# Substitutions in a minibinder against PadR

The target was PadR, a PadR family transcriptional regulator from Micromonosporaceae.

Target sequence: MGGATDPAANWIRAGLGLAIMAALTEGDRHGYALAQRLAEFGLGPIRGGALYPVLNRLESEAAVRSDWLPGEGGPGRKVYAITEAGRQRLADERTRWGEFTDAFDRLLTATSNDNGSGSGSGSSSSGSDGGSSSSGNGGGSDDQQHLTQDSDWGGRPT

Starting binder sequence: GPSPRELLRAALKVLEKEEEVLAKKNIEEQADFVAMIILDYGDGYGIAEETLEALRELAKESPNAPVVAELLENPEGMRLVRKYLKQL

Predicted complex (target, then binder):
């Protein structure tokens, strides 16, 4: 089955925060239901080990919030909801994601021949790609919503 | 509030509904699925060994969860669930 070597899994991980926020605009969801919803779009399977760190980061950045709500006929279940700040962030990131995918597609198209018509053309990507990754989270660590822990929870080896 | 066993019974009910889906998954995917359902009902941080043993016993007693029971009877399945819960 698709495993750690599936390249789509890495690509999905890059967009996972955006995808979570988008899915939560449809309504509040449990963690598993988020993974399930994304898989319905072909964006899965998403493992809990990829999903929950992103949910925790979004919550620490106030883009989502969670509550423990009673389940049907049983004990409470953790439910995530997008916040107003998350909706604003989603709107911005949706636009930036479109710019990123367009740039990436242009690069792939420009280099698809393998035939070396690419003397210098690869450099025409003008470095704008750096902007996409910085819109992710690196720059956000400067102070704001990341108030607490994004660098400490980045998987420090010990 | 609900006891840890009540939480595990609720999680098991969800897993029972998903048995056909689970049957099509490999052991790693099954364990990941189980770990996510457990987390939805409890605080994954601090899940104790006894809690996972209790889920194994509940699944074993259920006529509606043979795939989950087989996963949790398999020592590798248990280890994977435990591993994934620690990641969450």
């Amino acid at each position: 089955m698709g495993g750690a070597t599936d390249p789509a899994a890495n690509w999905i991980r890059a967009g996972l925060g955006l995808a979570i926020m988008a899915a939560l605009t449809e309504g509040d969801r449990h963690g598993y239901a988020l993974a399930q919803r994304l898989a319905e779009f072909g964006l899965g399977p998403i493992r809990g080990g990829a999903l929950y760190p992103v949910l925790n980061r979004l919550e620490s950045e106030a883009a989502v919030r969670s509550d423990w709500l009673p389940g049907e006929g049983g004990p409470g279940r953790k439910v995530y909801a997008i916040t107003e700040a998350g909706r604003q962030r989603l709107a911005d990131e949706r636009t930036r994601w479109g710019e990123f995918t367009d740039a990436f597609d242009r690069l792939l198209t420009a280099t698809s021949n393998d035939n070396g018509s690419g003397s210098g053309s690869g450099s025409s990507s003008s470095g704008s790609d750096g902007g996409s990754s910085s819109s992710g989270n690196g720059g956000g660590s400067d102070d704001q919503q990341h108030l607490t822990q994004d660098s400490d929870w980045g998987g420090r080896p010990t | 509030g609900p006891s840890p066993r009540e939480l595990l019974r609720a999680a098991l009910k969800v897993l029972e509904k998903e048995e056909e889906v689970l049957a099509k998954k490999n052991i790693e995917e099954q364990a990941d699925f189980v770990a996510m359902i457990i987390l939805d009902y409890g605080d994954g941080y601090g899940i104790a060994e006894e809690t996972l043993e209790a889920l194994r016993e509940l699944a074993k007693e259920s006529p509606n969860a043979p795939v989950v029971a087989e996963l949790l009877e398999n020592p590798e399945g248990m280890r994977l669930v435990r591993k994934y819960l620690k990641q969450l």

All structures here were computed, so every effect on binding is a prediction, not a measurement.

## Step 1: F33I

In the starting binder, Phe33 in helix 2 rested against target Tyr32. For the F33I variant, predicted binding improved greatly, and it became the template, the best design so far and the basis for further substitutions.

Ile33 still touched target Tyr32, while binder Glu18 gained packing against that ring and hydrogen bonds to target Tyr32 and Gln36. The smaller side chain may have let its neighbours settle around the tyrosine.

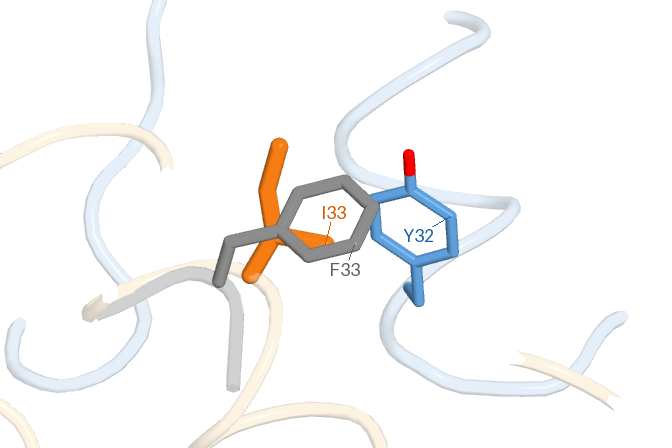
F33I beside target Tyr32, with the old side chain gray, the new one orange and the target blue. Only one of the repeated predictions is pictured each time, with dashes for its possible hydrogen bonds; the text goes by what most predictions agree on, which may be fewer bonds.

## Step 2: V14D/M36W

Binder Val14 in helix 1 touched target Arg77, and Met36 in helix 2 lay against target Tyr32, Gly48 and Tyr52. Modelled binding for V14D/M36W seemed far weaker than for the template, which was kept.

Asp14 formed a salt bridge with target Arg77, and Trp36 reached additional target residues, including Ile46 and Leu51. However, the binder shifted and its Glu18 lost its contacts. The bulky indole may have forced a poorer fit, although neither substitution was tested alone.

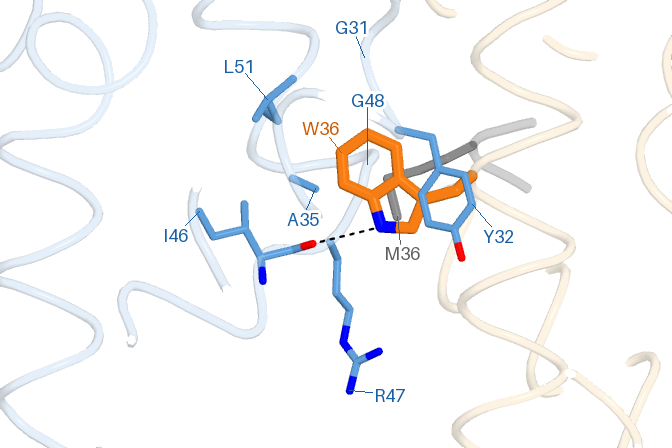
M36W among target Gly31, Tyr32, Ala35, Ile46, Arg47, Gly48 and Leu51.

## Step 3: M36S

Binder Met36, which spanned target Tyr32, Gly48 and Tyr52, was next replaced on its own. Owing to M36S, the modelled complex weakened sharply, and methionine stayed.

Ser36 kept its packing and backbone hydrogen bond with target Tyr52 but no longer reached the other two residues. Serine was probably too short and polar to fill this space.

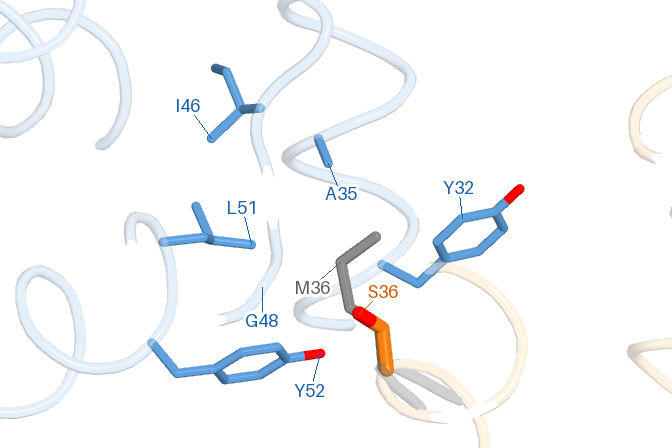
M36S with target Tyr32, Gly48, Tyr52 and their neighbours.

## Step 4: E6L

Binder Glu6 in helix 1 only grazed target Pro75. In prediction, E6L amounted to a neutral change and was not adopted.

Leu6 did pack against the proline, but a small nonpolar contact with this loop apparently added little.

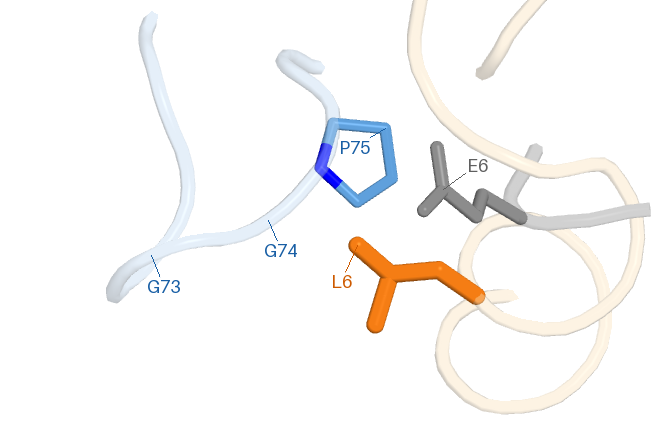
E6L near target Gly73, Gly74 and Pro75.

## Step 5: A10T/D40S

Binder Ala10 in helix 1 touched target Pro75. Asp40 in helix 2 made a hydrogen bond to target Tyr52, a salt bridge to Arg77 and a backbone hydrogen bond to Lys78. Our model estimated that A10T/D40S diminished binding, so the template stood.

Thr10 kept the proline contact. Ser40 retained the backbone bond and reached target His30 and the Tyr32 backbone, but lost Tyr52 and Arg77. Removing the carboxylate was a plausible cause, though the threonine could have contributed.

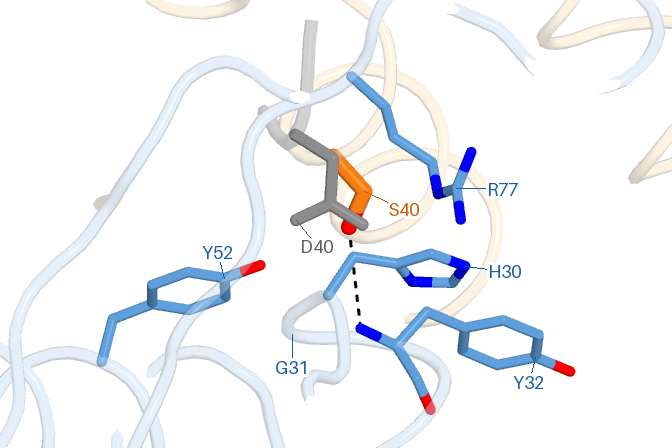
D40S with target His30, Gly31, Tyr32, Tyr52 and Arg77.

## Step 6: D32T/D40V

Two aspartates in binder helix 2 changed together. Asp32 lay against target Arg47 and hydrogen-bonded to the Gly48 backbone, while Asp40 engaged target Tyr52, Arg77 and Lys78. The D32T/D40V variant's predicted affinity decreased steeply, and it was set aside.

The binder could not be placed reliably, so its new contacts were unknown. Losing two negative charges facing arginines may have been responsible.

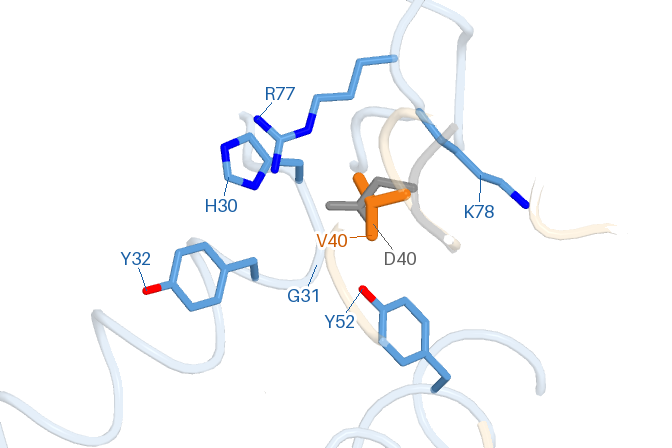
D40V laid onto the template's pose, with target Tyr52, Arg77, Lys78 and nearby residues.

## Step 7: L88E

Leu88, in the loop ending the binder, touched target Gly48 and Tyr52. For the L88E variant, binding was predicted to persist about unchanged, and the template kept leucine.

Glu88 made no lasting contact with the target, suggesting that the terminal packing had contributed little.

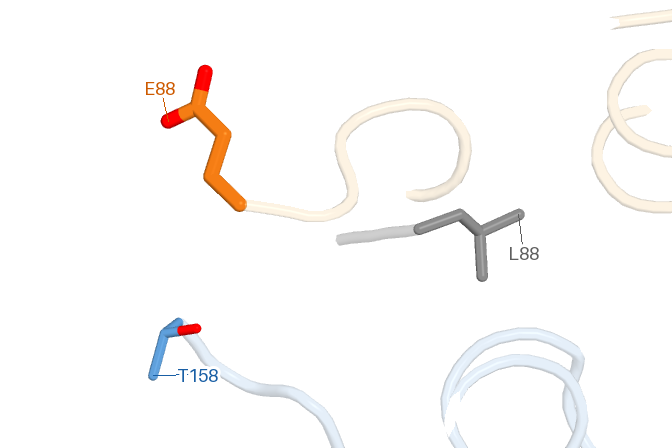
L88E and target Thr158, with the old binder laid onto the new pose.

## Step 8: L39H

Binder Leu39 in helix 2 leaned on target Tyr52. Computed binding strength for L39H seemed higher than for the template, and the substitution was carried forward.

His39 touched the same tyrosine, while binder Asp40 gained a hydrogen bond to target His30 and lost its salt bridge to Arg77. A polar ring may have suited the tyrosine better, but the contacts did not clearly explain the gain.

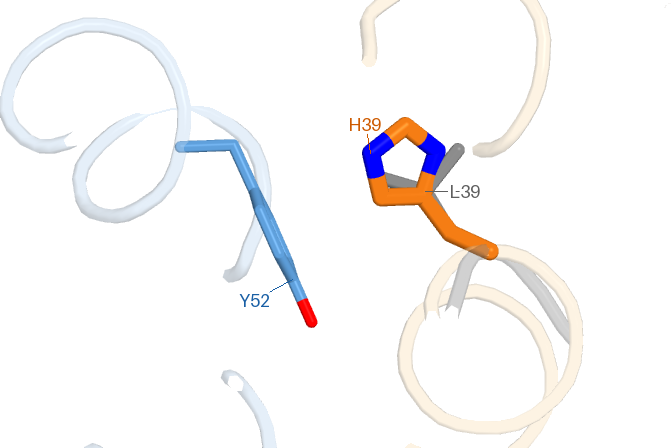
L39H beside target Tyr52.

## Step 9: E6W

Binder Glu6, still only brushing target Pro75, was changed to tryptophan. With E6W, the modelled complex stayed about as strong as before, and the template was unchanged.

Trp6 covered target Gly74 and Pro75, while binder Asp40 lost its bond to target His30. As with leucine, extra packing on this loop seemed to bring no net benefit.

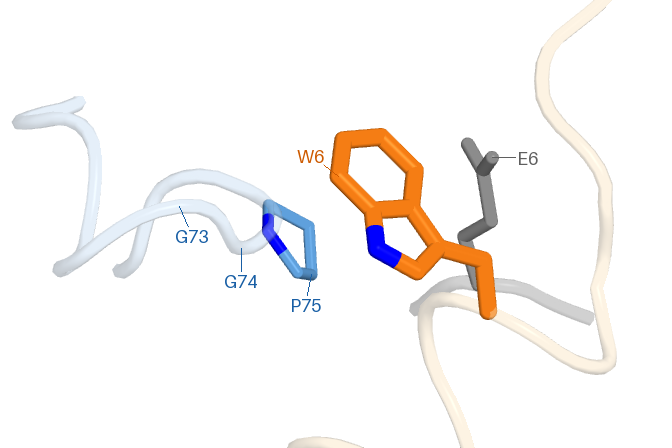
E6W near target Gly73, Gly74 and Pro75.

## Step 10: E28Q

In this template, binder Glu28 in helix 2 made only marginal contact with target Arg47. The prediction for E28Q was a neutral change, so glutamate remained.

Gln28 had no stable partner, and binder Asp40 regained its salt bridge to target Arg77. The negative charge at position 28 appeared dispensable.

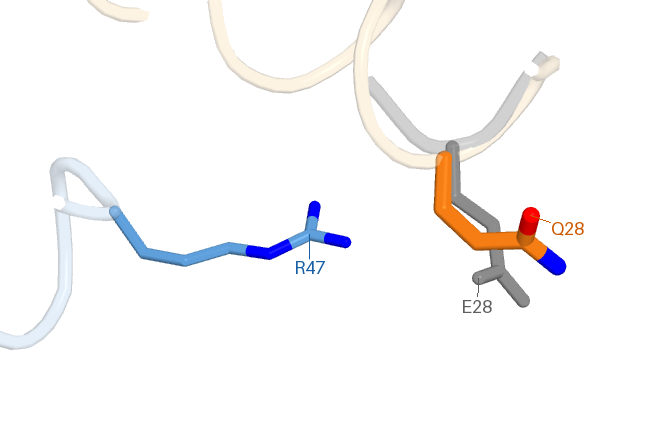
E28Q near target Arg47.

## Step 11: M36L

Binder Met36 now nestled among target Tyr32, Ala35, Gly48 and Tyr52. Our model estimated that M36L reduced binding, and methionine was again retained.

Leu36 kept most of the packing but lost target Ala35 and the backbone hydrogen bond to Tyr52. Hydrophobicity alone seemed insufficient, as branched leucine probably fitted less well than the slender, flexible methionine.

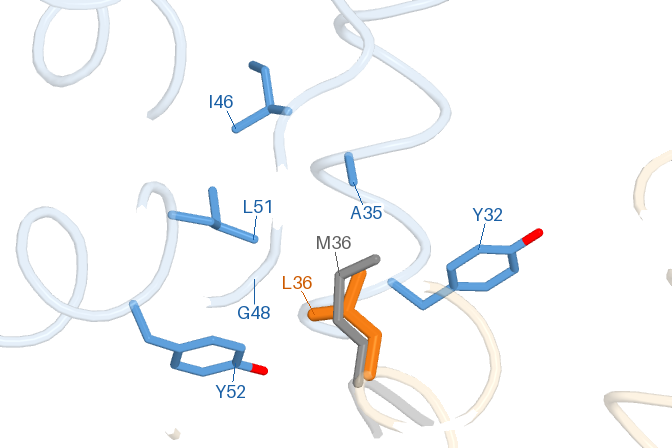
M36L among target Tyr32, Ala35, Ile46, Gly48, Leu51 and Tyr52.

## Step 12: E18Y/D43A

Binder Glu18 in helix 1 hydrogen-bonded to target Tyr32 and Gln36. Asp43 in helix 2 touched target Trp68 and formed a salt bridge with Lys78. The E18Y/D43A variant's expected affinity decreased, and neither substitution was kept.

Tyr18 lay against target Tyr32 and Trp153 without the hydrogen bonds, and Ala43 held no steady contact. The lost polar interactions probably outweighed the new packing, though each position's share was unknown.

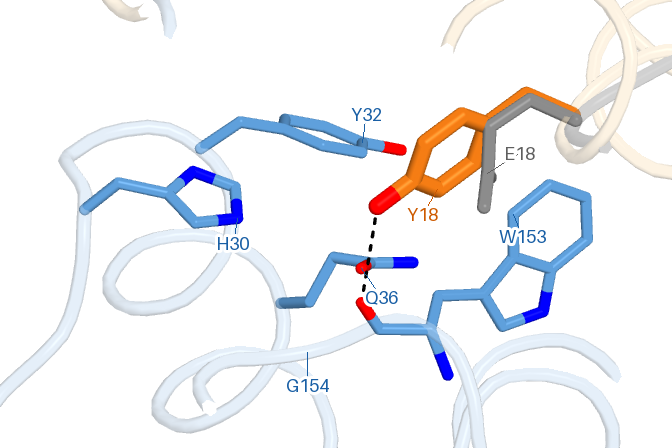
E18Y with target Tyr32, Gln36, Trp153 and neighbours, the old binder laid onto the new pose.

## Step 13: G42T/G44K

Gly42 and Gly44 in binder helix 2 both skimmed target Trp68. For the G42T/G44K variant, predicted binding improved, and both substitutions entered the template.

Lys44 packed against the tryptophan, whereas Thr42 had no steady partner. Binder Asp40 recovered its salt bridge to target Arg77, although binder Glu18 and Met36 lost some contacts. Lysine's long chain suits an aromatic face, and replacing glycines can steady a helix, so either substitution might have helped.

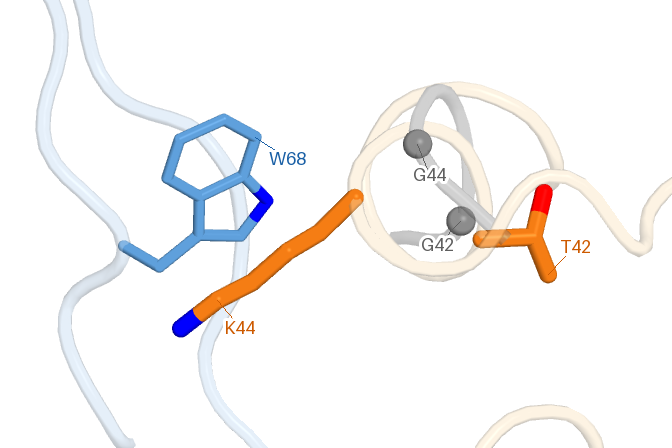
G42T/G44K near target Trp68.

## Step 14: V21I/I37Q

Binder Val21 in helix 1 scarcely reached target Tyr32, while Ile37 in helix 2 packed against it. Modelled binding for V21I/I37Q seemed weaker than for the template, which was retained.

Ile21 made no lasting contact. Gln37 still touched the tyrosine and hydrogen-bonded to target Arg77, but binder Asp40 lost its hold on that arginine. Glutamine may have competed with the aspartate, though its effect was not isolated.

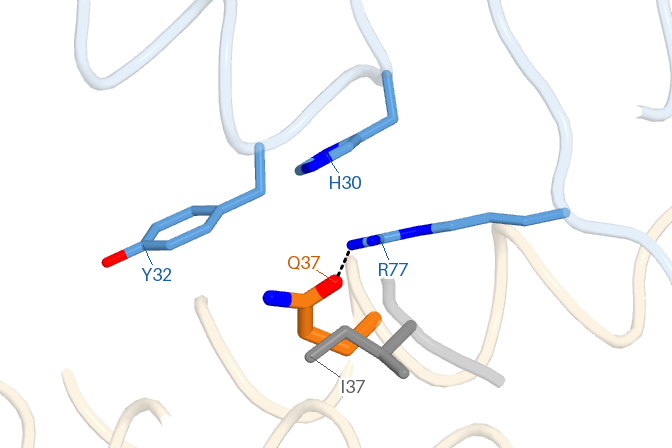
I37Q with target His30, Tyr32 and Arg77.

## Step 15: E28K/Y41P

In binder helix 2, Glu28 now formed a salt bridge with target Arg47, and Tyr41 rested on target Gly76 and Arg77. Owing to E28K/Y41P, the complex was predicted to weaken greatly, and the pair was dropped.

No dependable arrangement emerged. Lysine could have repelled target Arg47, and proline could have distorted the helix while removing the aromatic contact.

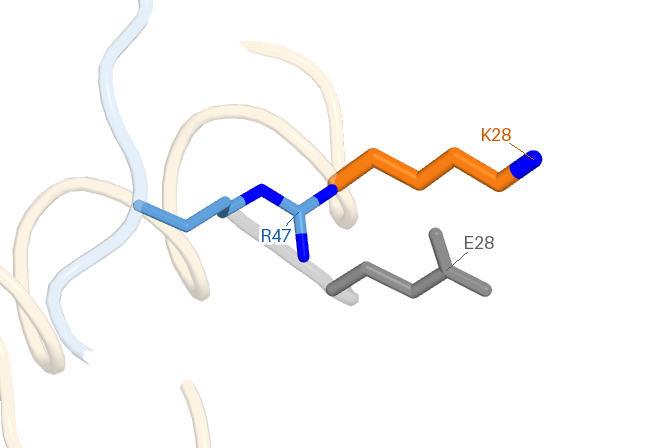
E28K laid onto the template's pose, near target Arg47.

## Step 16: E18P/M36R

Binder Glu18 hydrogen-bonded to target Tyr32, and binder Met36 lay against target Tyr32, Gly48 and Tyr52. The computed result for E18P/M36R was a large setback, leaving the template in place.

The binder's position was again uncertain. Proline may have disrupted helix 1, and arginine may have been too large and charged for the methionine's site, but these effects could not be separated.

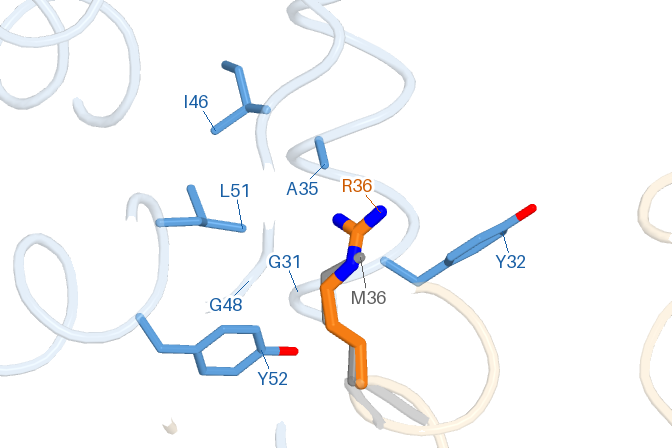
M36R with target Tyr32, Ala35, Gly48, Tyr52 and their neighbours.

## What the predictions favor

The best design was the template from step 13, carrying F33I/L39H/G42T/G44K. It was predicted to bind far better than the start, with a confidently modelled interface.

Final sequence: GPSPRELLRAALKVLEKEEEVLAKKNIEEQADIVAMIIHDYTDKYGIAEETLEALRELAKESPNAPVVAELLENPEGMRLVRKYLKQL

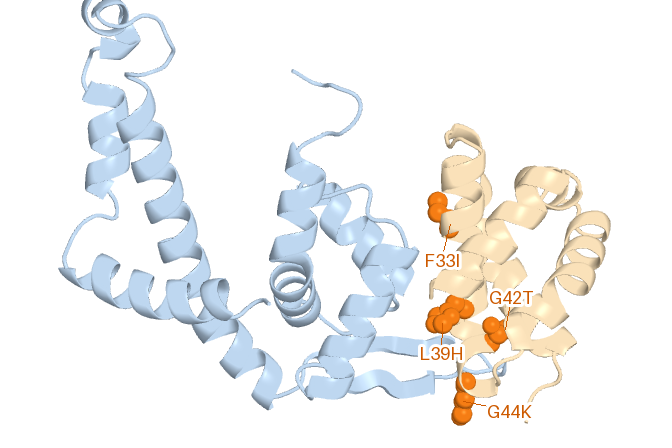
The final complex, with the target pale blue, the binder pale orange and side chains differing from the start as orange spheres.

The predictions favor an interface carried by binder helix 2. Around target Tyr32, they prefer well-fitted nonpolar side chains: isoleucine over phenylalanine at binder position 33, methionine over leucine or serine at 36, and probably isoleucine at 37. Against target Tyr52, they prefer histidine to leucine at binder position 39.

Paired substitutions gave less direct support for acidic binder residues: Asp32 facing target Arg47, Asp40 facing Tyr52 and Arg77, Asp43 facing Lys78, and Glu18 facing Tyr32. Near target Trp68, binder Thr42 and Lys44 together were favored over glycines. Binder positions 6 and 88 tolerated the substitutions tried, and 28 tolerated glutamine.

The predictions argue against removing the central aspartates and, with similar caution, against helical prolines or a bulky or charged residue at binder position 36. Added contacts alone did not ensure better predicted binding, so each is best weighed against what it displaces.